# Side-chain replacements in a nanobody against acetyl-CoA carboxytransferase

The nanobody covers a largely helical surface on acetyl-CoA carboxytransferase from Pediococcus. A central helix and another near the C-terminus present nonpolar side chains, bordered by polar residues and loops with exposed backbone. All structures and effects on binding described here come from computation, not measurement.

Target sequence, possibly a single domain: MGMVIILKNDLATKIKLVRSSDRVTAQRLIKSMFNDVIELHGDHINGDDHALFSGIGRLGKIPVTLFAVDRGQTVTERQDKNGGAVRASGYRKAIHGLKLAERFNRPVISFLNMPGADASVDSENEGQSKMIADMIAAMGAATVPNLVIIVGEGHSGGALAFANANRIIMLENALFSVAAPEAMAAILRNNDLKEVVPMTASKLLDIKLVDQVINEDQNLVKNLRVAIVEWLDDFSSVSEAKLVDQRYQKFIDVLNFWNEM

Starting nanobody: QVQLQESGGGVVGPGGSLRLACAFSGRTSGLVLMAWFRQTPGEERDFVAAIFWLLGPTSYGDFVEGRFTITRDNAKNTVNLQMNFLKPEDTADYYCAAYDISASGQLELYWGQGTQVTVSS

The two are predicted to dock like this:
Amino acid sequence: MGMVIILKNDLATKIKLVRSSDRVTAQRLIKSMFNDVIELHGDHINGDDHALFSGIGRLGKIPVTLFAVDRGQTVTERQDKNGGAVRASGYRKAIHGLKLAERFNRPVISFLNMPGADASVDSENEGQSKMIADMIAAMGAATVPNLVIIVGEGHSGGALAFANANRIIMLENALFSVAAPEAMAAILRNNDLKEVVPMTASKLLDIKLVDQVINEDQNLVKNLRVAIVEWLDDFSSVSEAKLVDQRYQKFIDVLNFWNEM
Amino acid sequence: QVQLQESGGGVVGPGGSLRLACAFSGRTSGLVLMAWFRQTPGEERDFVAAIFWLLGPTSYGDFVEGRFTITRDNAKNTVNLQMNFLKPEDTADYYCAAYDISASGQLELYWGQGTQVTVSS
Repeated sequence: MGMVIILKNDLATKIKLVRSSDRVTAQRLIKSMFNDVIELHGDHINGDDHALFSGIGRLGKIPVTLFAVDRGQTVTERQDKNGGAVRASGYRKAIHGLKLAERFNRPVISFLNMPGADASVDSENEGQSKMIADMIAAMGAATVPNLVIIVGEGHSGGALAFANANRIIMLENALFSVAAPEAMAAILRNNDLKEVVPMTASKLLDIKLVDQVINEDQNLVKNLRVAIVEWLDDFSSVSEAKLVDQRYQKFIDVLNFWNEM
Repeated sequence: QVQLQESGGGVVGPGGSLRLACAFSGRTSGLVLMAWFRQTPGEERDFVAAIFWLLGPTSYGDFVEGRFTITRDNAKNTVNLQMNFLKPEDTADYYCAAYDISASGQLELYWGQGTQVTVSS
């Protein structure tokens, strides 16, 4: 069957695709689907991590909070964005944006293409592990609906922080895992691990770790916008307590799946 | 590395109470949450309760039905599970788990050795 052949050759091809300079960006998707987009800068401590966009916009008449991670398409952009590897100041900026979203009752939508959180000694000296854990907790406790869209890839606890959400959507060629960048490199060098570790959109949908997959055809923007509207409809009248409880149960299931339990 | 040690299990009659404790030692980098699971022989582990370490929201498995309460004690590095109105169906090995973000950004999961709870008439 054609699907089996696609899965067998799929991971290496998808990695090249999602890491290419031709990959659709979160910035372009946001520009295409939202109006009146305004970026909010800085963590009010150590400056402004350009790896993480934090802002507000409107989907039709509905105000939303937007987070986005893009890798950068030129050498200069990749340096400025740290290749999509979010630092502690980026997570602080995201936590601040989330608190504003709760205050102003805005649903939260995250768009990811990242290798994982920045793992440098400098980032850890700035409290990176704690900031990731704090973002995971803040997203889980959020009093407004939240959604994550994996545009390219999302790896490590850094991506998991945004995936603590009421719904997880992946583009059809996107990749999602809890593997940190170094662990991902080891997986890619090992043919047996590449076949066993499920991180593609279709595999994760089949085992119900991801809720929806959007095909990457000429209707991508339209279909993704429809999926966002459907998510808003599904969760806009859900109580705060039920939002939190649904995320908790979903997140525990995701964590347990990614461990060797 | 983080190590977990459960205590407080034992034998109790139906309707009785037990208080489980999970003490953790070692240095955490980014502690996310602590949880309790239970397991009977031949079954998968069932989620019992969880608490986010920083913000404190809790969650419980449906079978808990308001009978158990998870709490944390930061000063003692412990998480407690108060179990009231125990039923024979609660008989299981109870495991503590900790979810931590390492310095490399990797999610790490730590398990304790378990403590047996037996509810018998």

Residues are numbered sequentially along each chain, not by an antibody scheme, and belong to the nanobody unless attributed to the target. Each design is compared with its parent, the best design up to that point.

## 1. F52N and L54N

Together, the CDR2 replacements F52N and L54N are expected to reduce affinity. In the parent, Phe52 packs against target Ala137 and Tyr248, and Leu54 against target Asp134. Asn52 still touches both partners but trades a backbone hydrogen bond to Tyr248 for a bond to the Ala137 backbone, while Asn54 hydrogen-bonds to Asp134. These bonds may not repay the loss of nonpolar bulk, and the parent is kept.

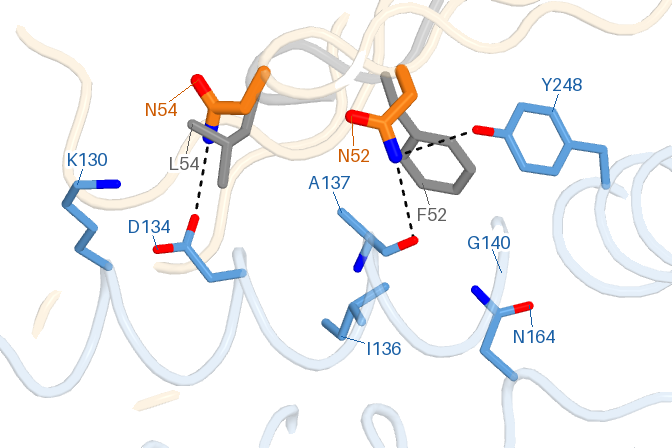
F52N and L54N near target Asp134, Ala137 and Tyr248, with old side chains gray, new ones orange and target residues blue. The close-ups each come from a single predicted structure, whose polar contacts are dashed; the description keeps to bonds found in a majority of the models.

## 2. P57I and L109A

With P57I in CDR2 and L109A in CDR3, the nanobody is expected to be a much stronger binder. Pro57 packs on target Ala141 and makes a backbone hydrogen bond to target Tyr248, whereas Ile57 packs on Tyr248 itself. Ala109 gives up the contact of Leu109 with target Asn259, which now hydrogen-bonds to Tyr99.

Val32 gains target Phe251, and Phe52 shifts from target Ala137 toward Ile252, losing its backbone bond to Tyr248. Leu33 leaves target Ile252. Better nonpolar packing on the C-terminal helix may explain the gain, although neither replacement can be credited alone. Both are carried forward.

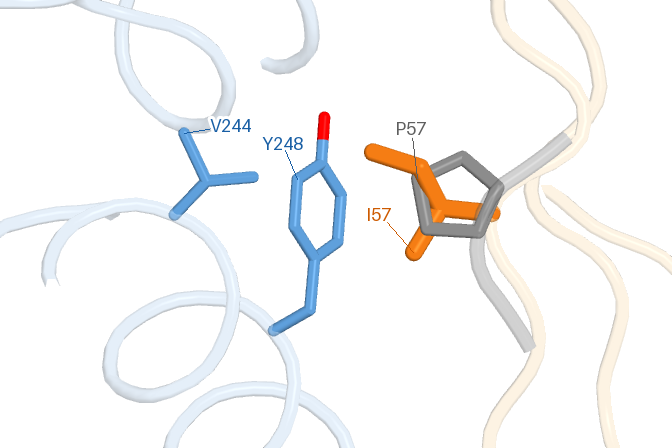
P57I beside target Val244 and Tyr248, with the old binder laid onto the new pose.

## 3. Y99S and I101Y

A large loss of affinity is predicted for Y99S with I101Y, both in CDR3. In the parent, Tyr99 packs on target Leu255 and bonds to Asn259, while Ile101 lies against target Ser129, Ile132, Ala133 and Ile136. The variant cannot be placed reliably, so its contacts are unknown. Serine may be too short for the first site, or tyrosine too large for the second. The parent stands.

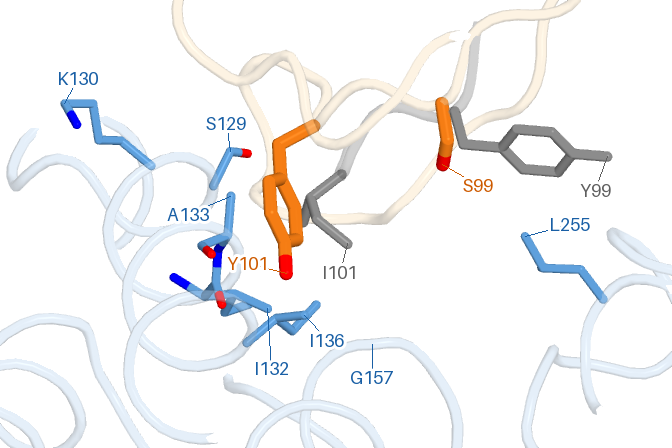
Y99S and I101Y laid onto the parent's pose, near target Ile132, Ile136 and Leu255.

## 4. F52S and L54P

The CDR2 pair F52S and L54P is expected to reduce affinity sharply. Phe52 spans target Tyr248, Phe251 and Ile252, but Ser52 reaches only Tyr248, adding a backbone hydrogen bond. Pro54 only grazes target Ala137, where Leu54 packs. As in design 1, new hydrogen bonding seems a poor substitute for large nonpolar side chains here, and the pair is dropped.

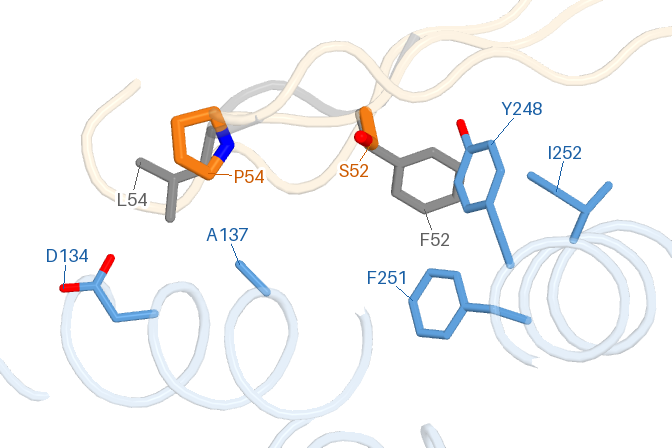
F52S and L54P with target Ala137, Tyr248, Phe251 and Ile252.

## 5. I101Q and A103H

Combining I101Q and A103H in CDR3 gives what is expected to be a far weaker binder. The parent's Ile101 sits on the central helix, and Ala103 packs on target Glu124, with both making backbone hydrogen bonds to target Ser129. No dependable pose emerges for the variant. A polar amide may suit target Ile132 and Ile136 poorly, or histidine may crowd the loop. Neither is retained.

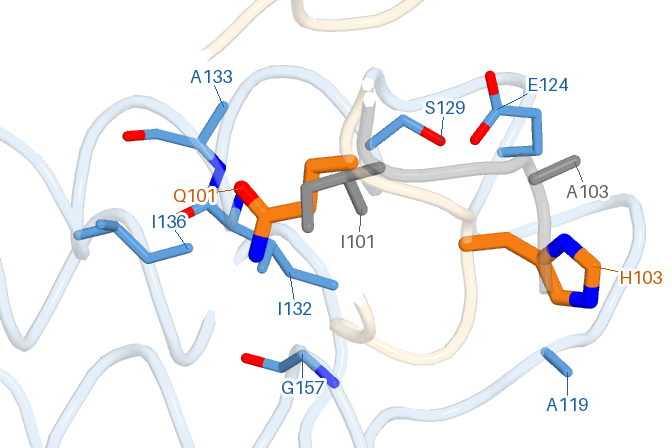
I101Q and A103H laid onto the parent's pose, near target Glu124, Ser129, Ile132 and Ile136.

## 6. S29N and G105S

S29N in CDR1 and G105S in CDR3 are together expected to enhance affinity. Position 29 only brushes target Glu124, Ser129 and Lys130 with either side chain. Gly105 makes a backbone hydrogen bond with target Gly157, whereas Ser105 bonds to the backbone of target Asp118. Leu107 gains a backbone bond to target Ser156, and Ile101 loses its bond to Ser129. The contacts suggest that CDR3 is better anchored to the target's loops, though the replacements are not separated. This design becomes the parent.

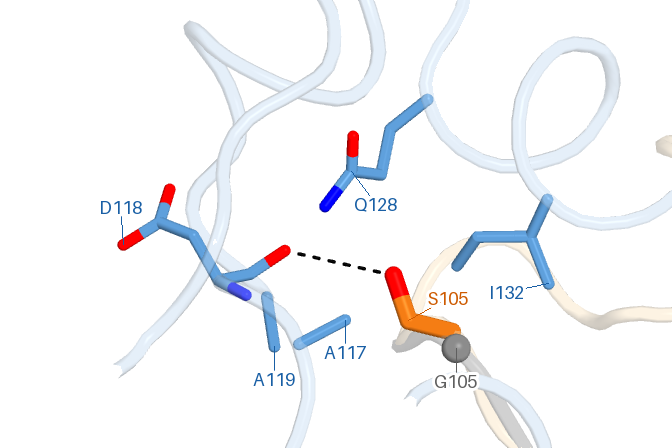
G105S beside target Ala117, Asp118 and Ala119.

## 7. L55G and S102D

Affinity is expected to fall steeply with L55G in CDR2 and S102D in CDR3. Leu55 lightly touches target Ala137, Ala141 and Tyr248, while Gly55 holds no lasting contact. Asp102 makes a backbone hydrogen bond to target Ser129, which Ser102 only skims. Although Asn29 and Ile101 also gain hydrogen bonds, Val32 loses target Phe251 and Phe52 loses target Ile252. Glycine may loosen CDR2, or aspartate may be unwelcome near target Glu124. The parent is unchanged.

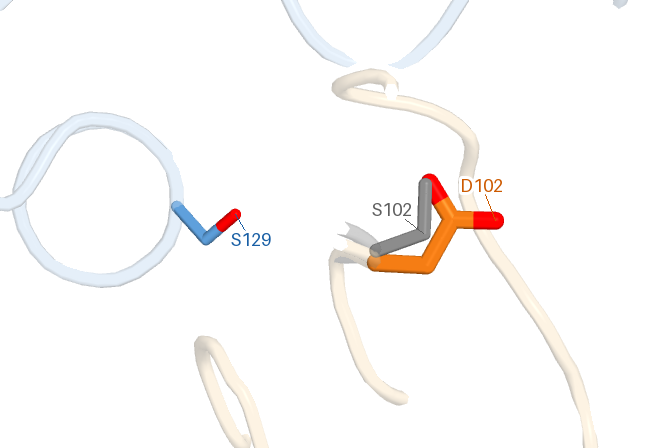
S102D next to target Ser129.

## 8. N29T and S104K

The design with N29T in CDR1 and S104K in CDR3 is expected to be a stronger binder. Thr29 keeps faint contact with target Ser129 and Lys130 but no longer reaches Glu124. Lys104, like Ser104, makes only glancing contact with target Ala119. These marginal contacts do not explain the gain. Both replacements pass into the parent.

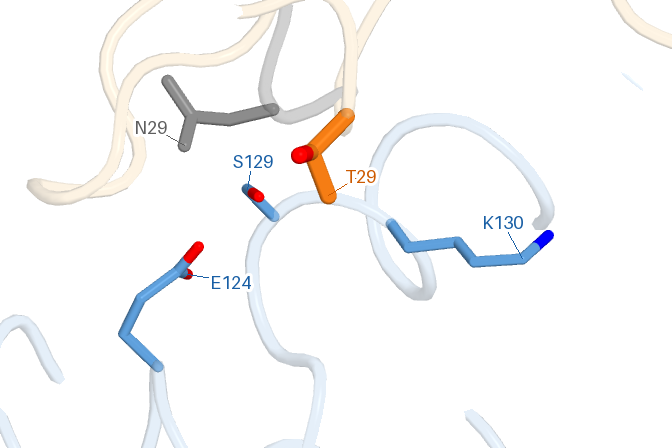
N29T near target Glu124, Ser129 and Lys130.

## 9. G30Q and L33G

Introducing G30Q and L33G into CDR1 is expected to reduce affinity greatly. In the parent, Gly30 lies at the edge of target Ser129 and Ala133, and Leu33 packs on target Phe251 and Leu255. The variant's position on the target is uncertain. Removing leucine could leave a nonpolar gap, and glutamine could disturb a loop shape that glycine permits. Both are set aside.

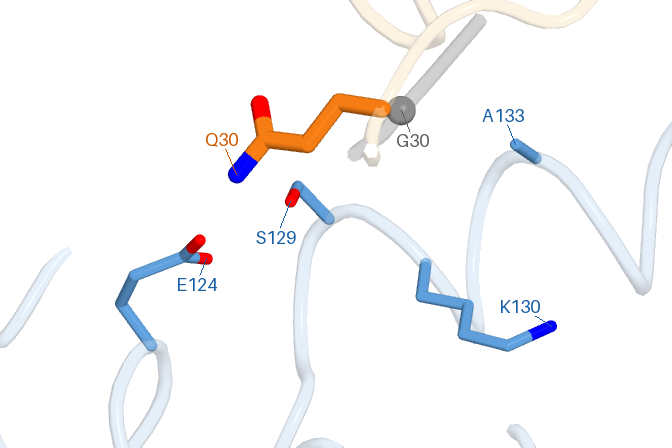
G30Q laid onto the parent's pose, near target Ser129, Lys130 and Ala133.

## 10. G30N and L107V

G30N in CDR1 with L107V in CDR3 is expected to make a much weaker binder. Unlike glycine, Asn30 hydrogen-bonds to target Ser129 and packs on Lys130 and Ala133. However, Arg27 loses its salt bridge to target Glu124 and its bond to Ser129, and Val32 leaves Ala133. Val107 keeps the contact with target Leu160 but lacks the backbone bond of Leu107 to target Ser156. New framework and CDR2 contacts apparently fail to offset these losses, so the parent remains.

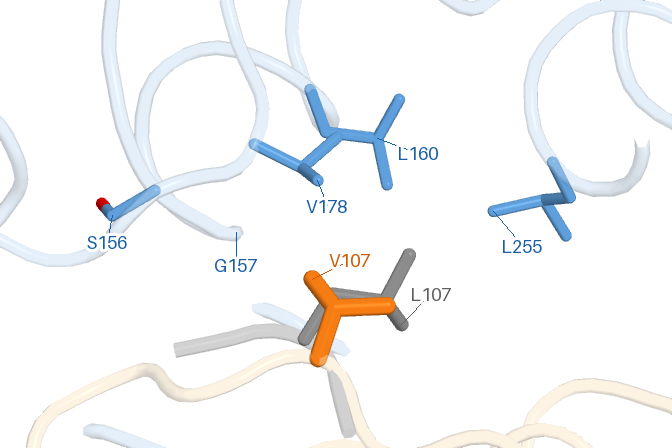
L107V with target Ser156, Leu160 and Val178.

## 11. I57L and Y99R

For I57L in CDR2 and Y99R in CDR3, the expected result is a large drop in affinity. The parent uses Ile57 against target Tyr248 and Tyr99 against target Leu255 and Asn259. The variant has no trustworthy pose. Leucine branches differently from isoleucine, and arginine puts a flexible, charged chain in place of a flat ring, so either could contribute. The pair is not kept.

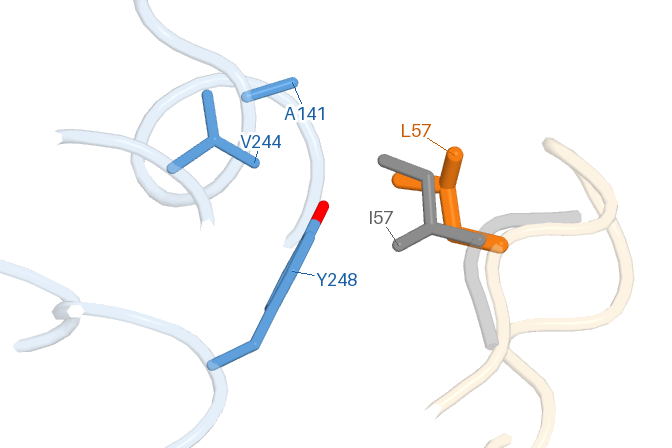
I57L laid onto the parent's pose, near target Ala141, Val244 and Tyr248.

## 12. A103P and L107Y

The CDR3 replacements A103P and L107Y are expected to reduce affinity substantially. They alter the residues that meet target Glu124 and target Ser156 and Leu160, respectively, and the complex cannot be modelled with confidence. Proline restricts the backbone and tyrosine needs more room than leucine, so either might distort the loop. The parent is retained.

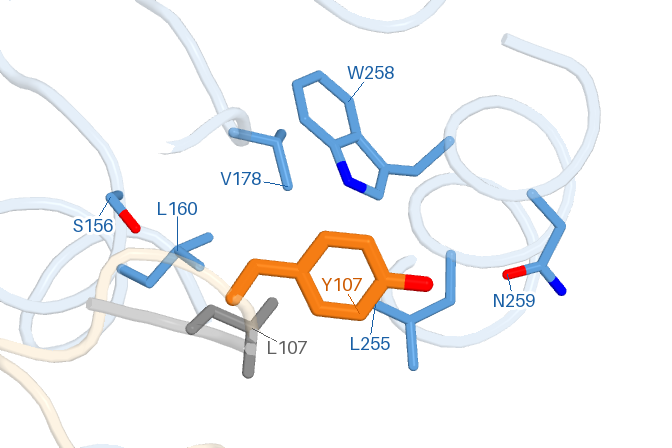
L107Y laid onto the parent's pose, near target Ser156, Leu160 and Leu255.

## 13. G30T and I57L

With G30T in CDR1 and I57L in CDR2, the design is expected to be a weaker binder. Leu57 packs on target Tyr248 as Ile57 does. Thr30 packs on target Ser129 and Lys130, where glycine makes little or no contact, but Val32 loses target Ala133, as in design 10. A side chain at position 30 may displace CDR1, though a cost from Leu57 is not excluded. Neither is carried forward.

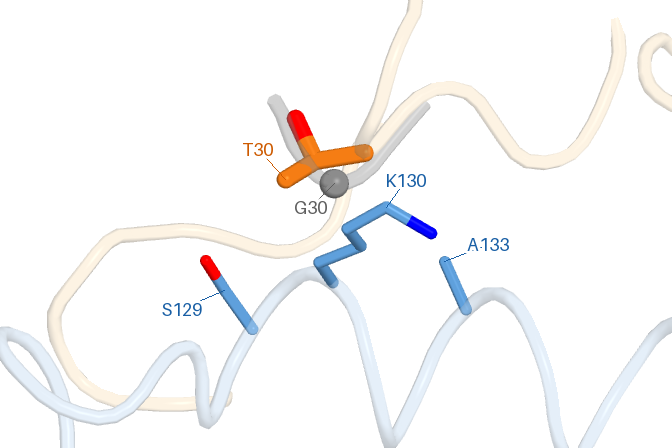
G30T beside target Ser129, Lys130 and Ala133.

## 14. L54N and Y99I

L54N in CDR2 and Y99I in CDR3 are expected to reduce affinity markedly. Asn54 exchanges packing on target Asp134 and Ala137 for a hydrogen bond to Asp134. Ile99 still meets target Leu255 but cannot reproduce the tyrosine's bond to Asn259. Phe37 and Ala50 gain contacts, while Arg27 loses target Glu124 and Ser129 and Val32 loses target Phe251, suggesting a less favorable seating. The parent stays.

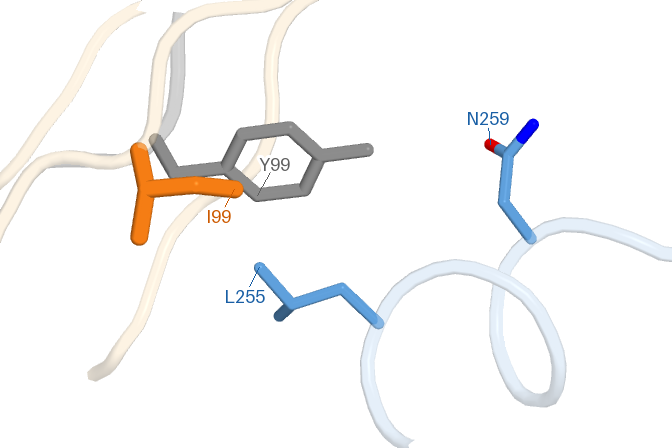
Y99I with target Leu255 and Asn259.

## What the target wants from a binder

Design 8 is the best overall. It carries S29T, P57I, S104K, G105S and L109A, has a confidently modelled interface, and is expected to be a much stronger binder than the starting nanobody.

Final nanobody: QVQLQESGGGVVGPGGSLRLACAFSGRTTGLVLMAWFRQTPGEERDFVAAIFWLLGITSYGDFVEGRFTITRDNAKNTVNLQMNFLKPEDTADYYCAAYDISAKSQLEAYWGQGTQVTVSS

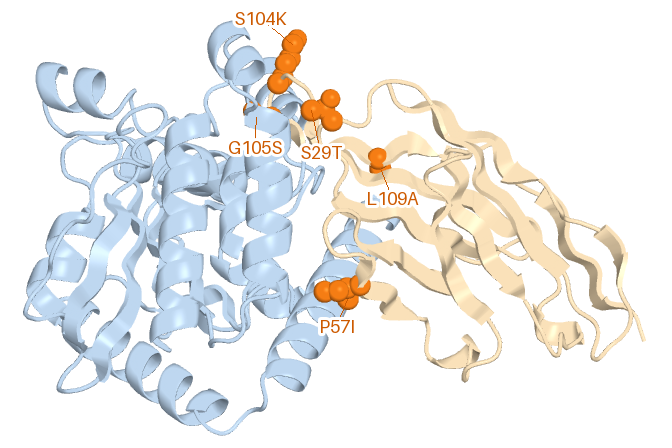
The final complex, with the target pale blue, the binder pale orange and side chains that differ from the start as orange spheres.

The predictions favor nonpolar coverage of both helices. Val32, Leu33, Phe47, Phe52 and Ile57 cover the patch formed by target Tyr248, Phe251, Ile252 and Leu255, while Val32, Leu54 and Ile101 meet the central helix from target Ile132 to Ala137. Tyrosine suits position 99, probably because it both packs on target Leu255 and bonds to Asn259.

Around this core, the favored design has polar anchors: Arg27 to target Glu124 and Ser129, Ser105 to the target Asp118 backbone, and Gln106 and the Leu107 backbone to target Ser156. Positions 29 and 104 tolerate change, and position 109 needs no large side chain.

Because replacements come in pairs, individual preferences remain inferences. The predictions disfavor shrinking the nonpolar core residues or making them polar, adding a side chain at Gly30, and placing bulkier residues at 101, 103 or 107. They give little reason to pursue a new hydrogen bond at the cost of existing packing.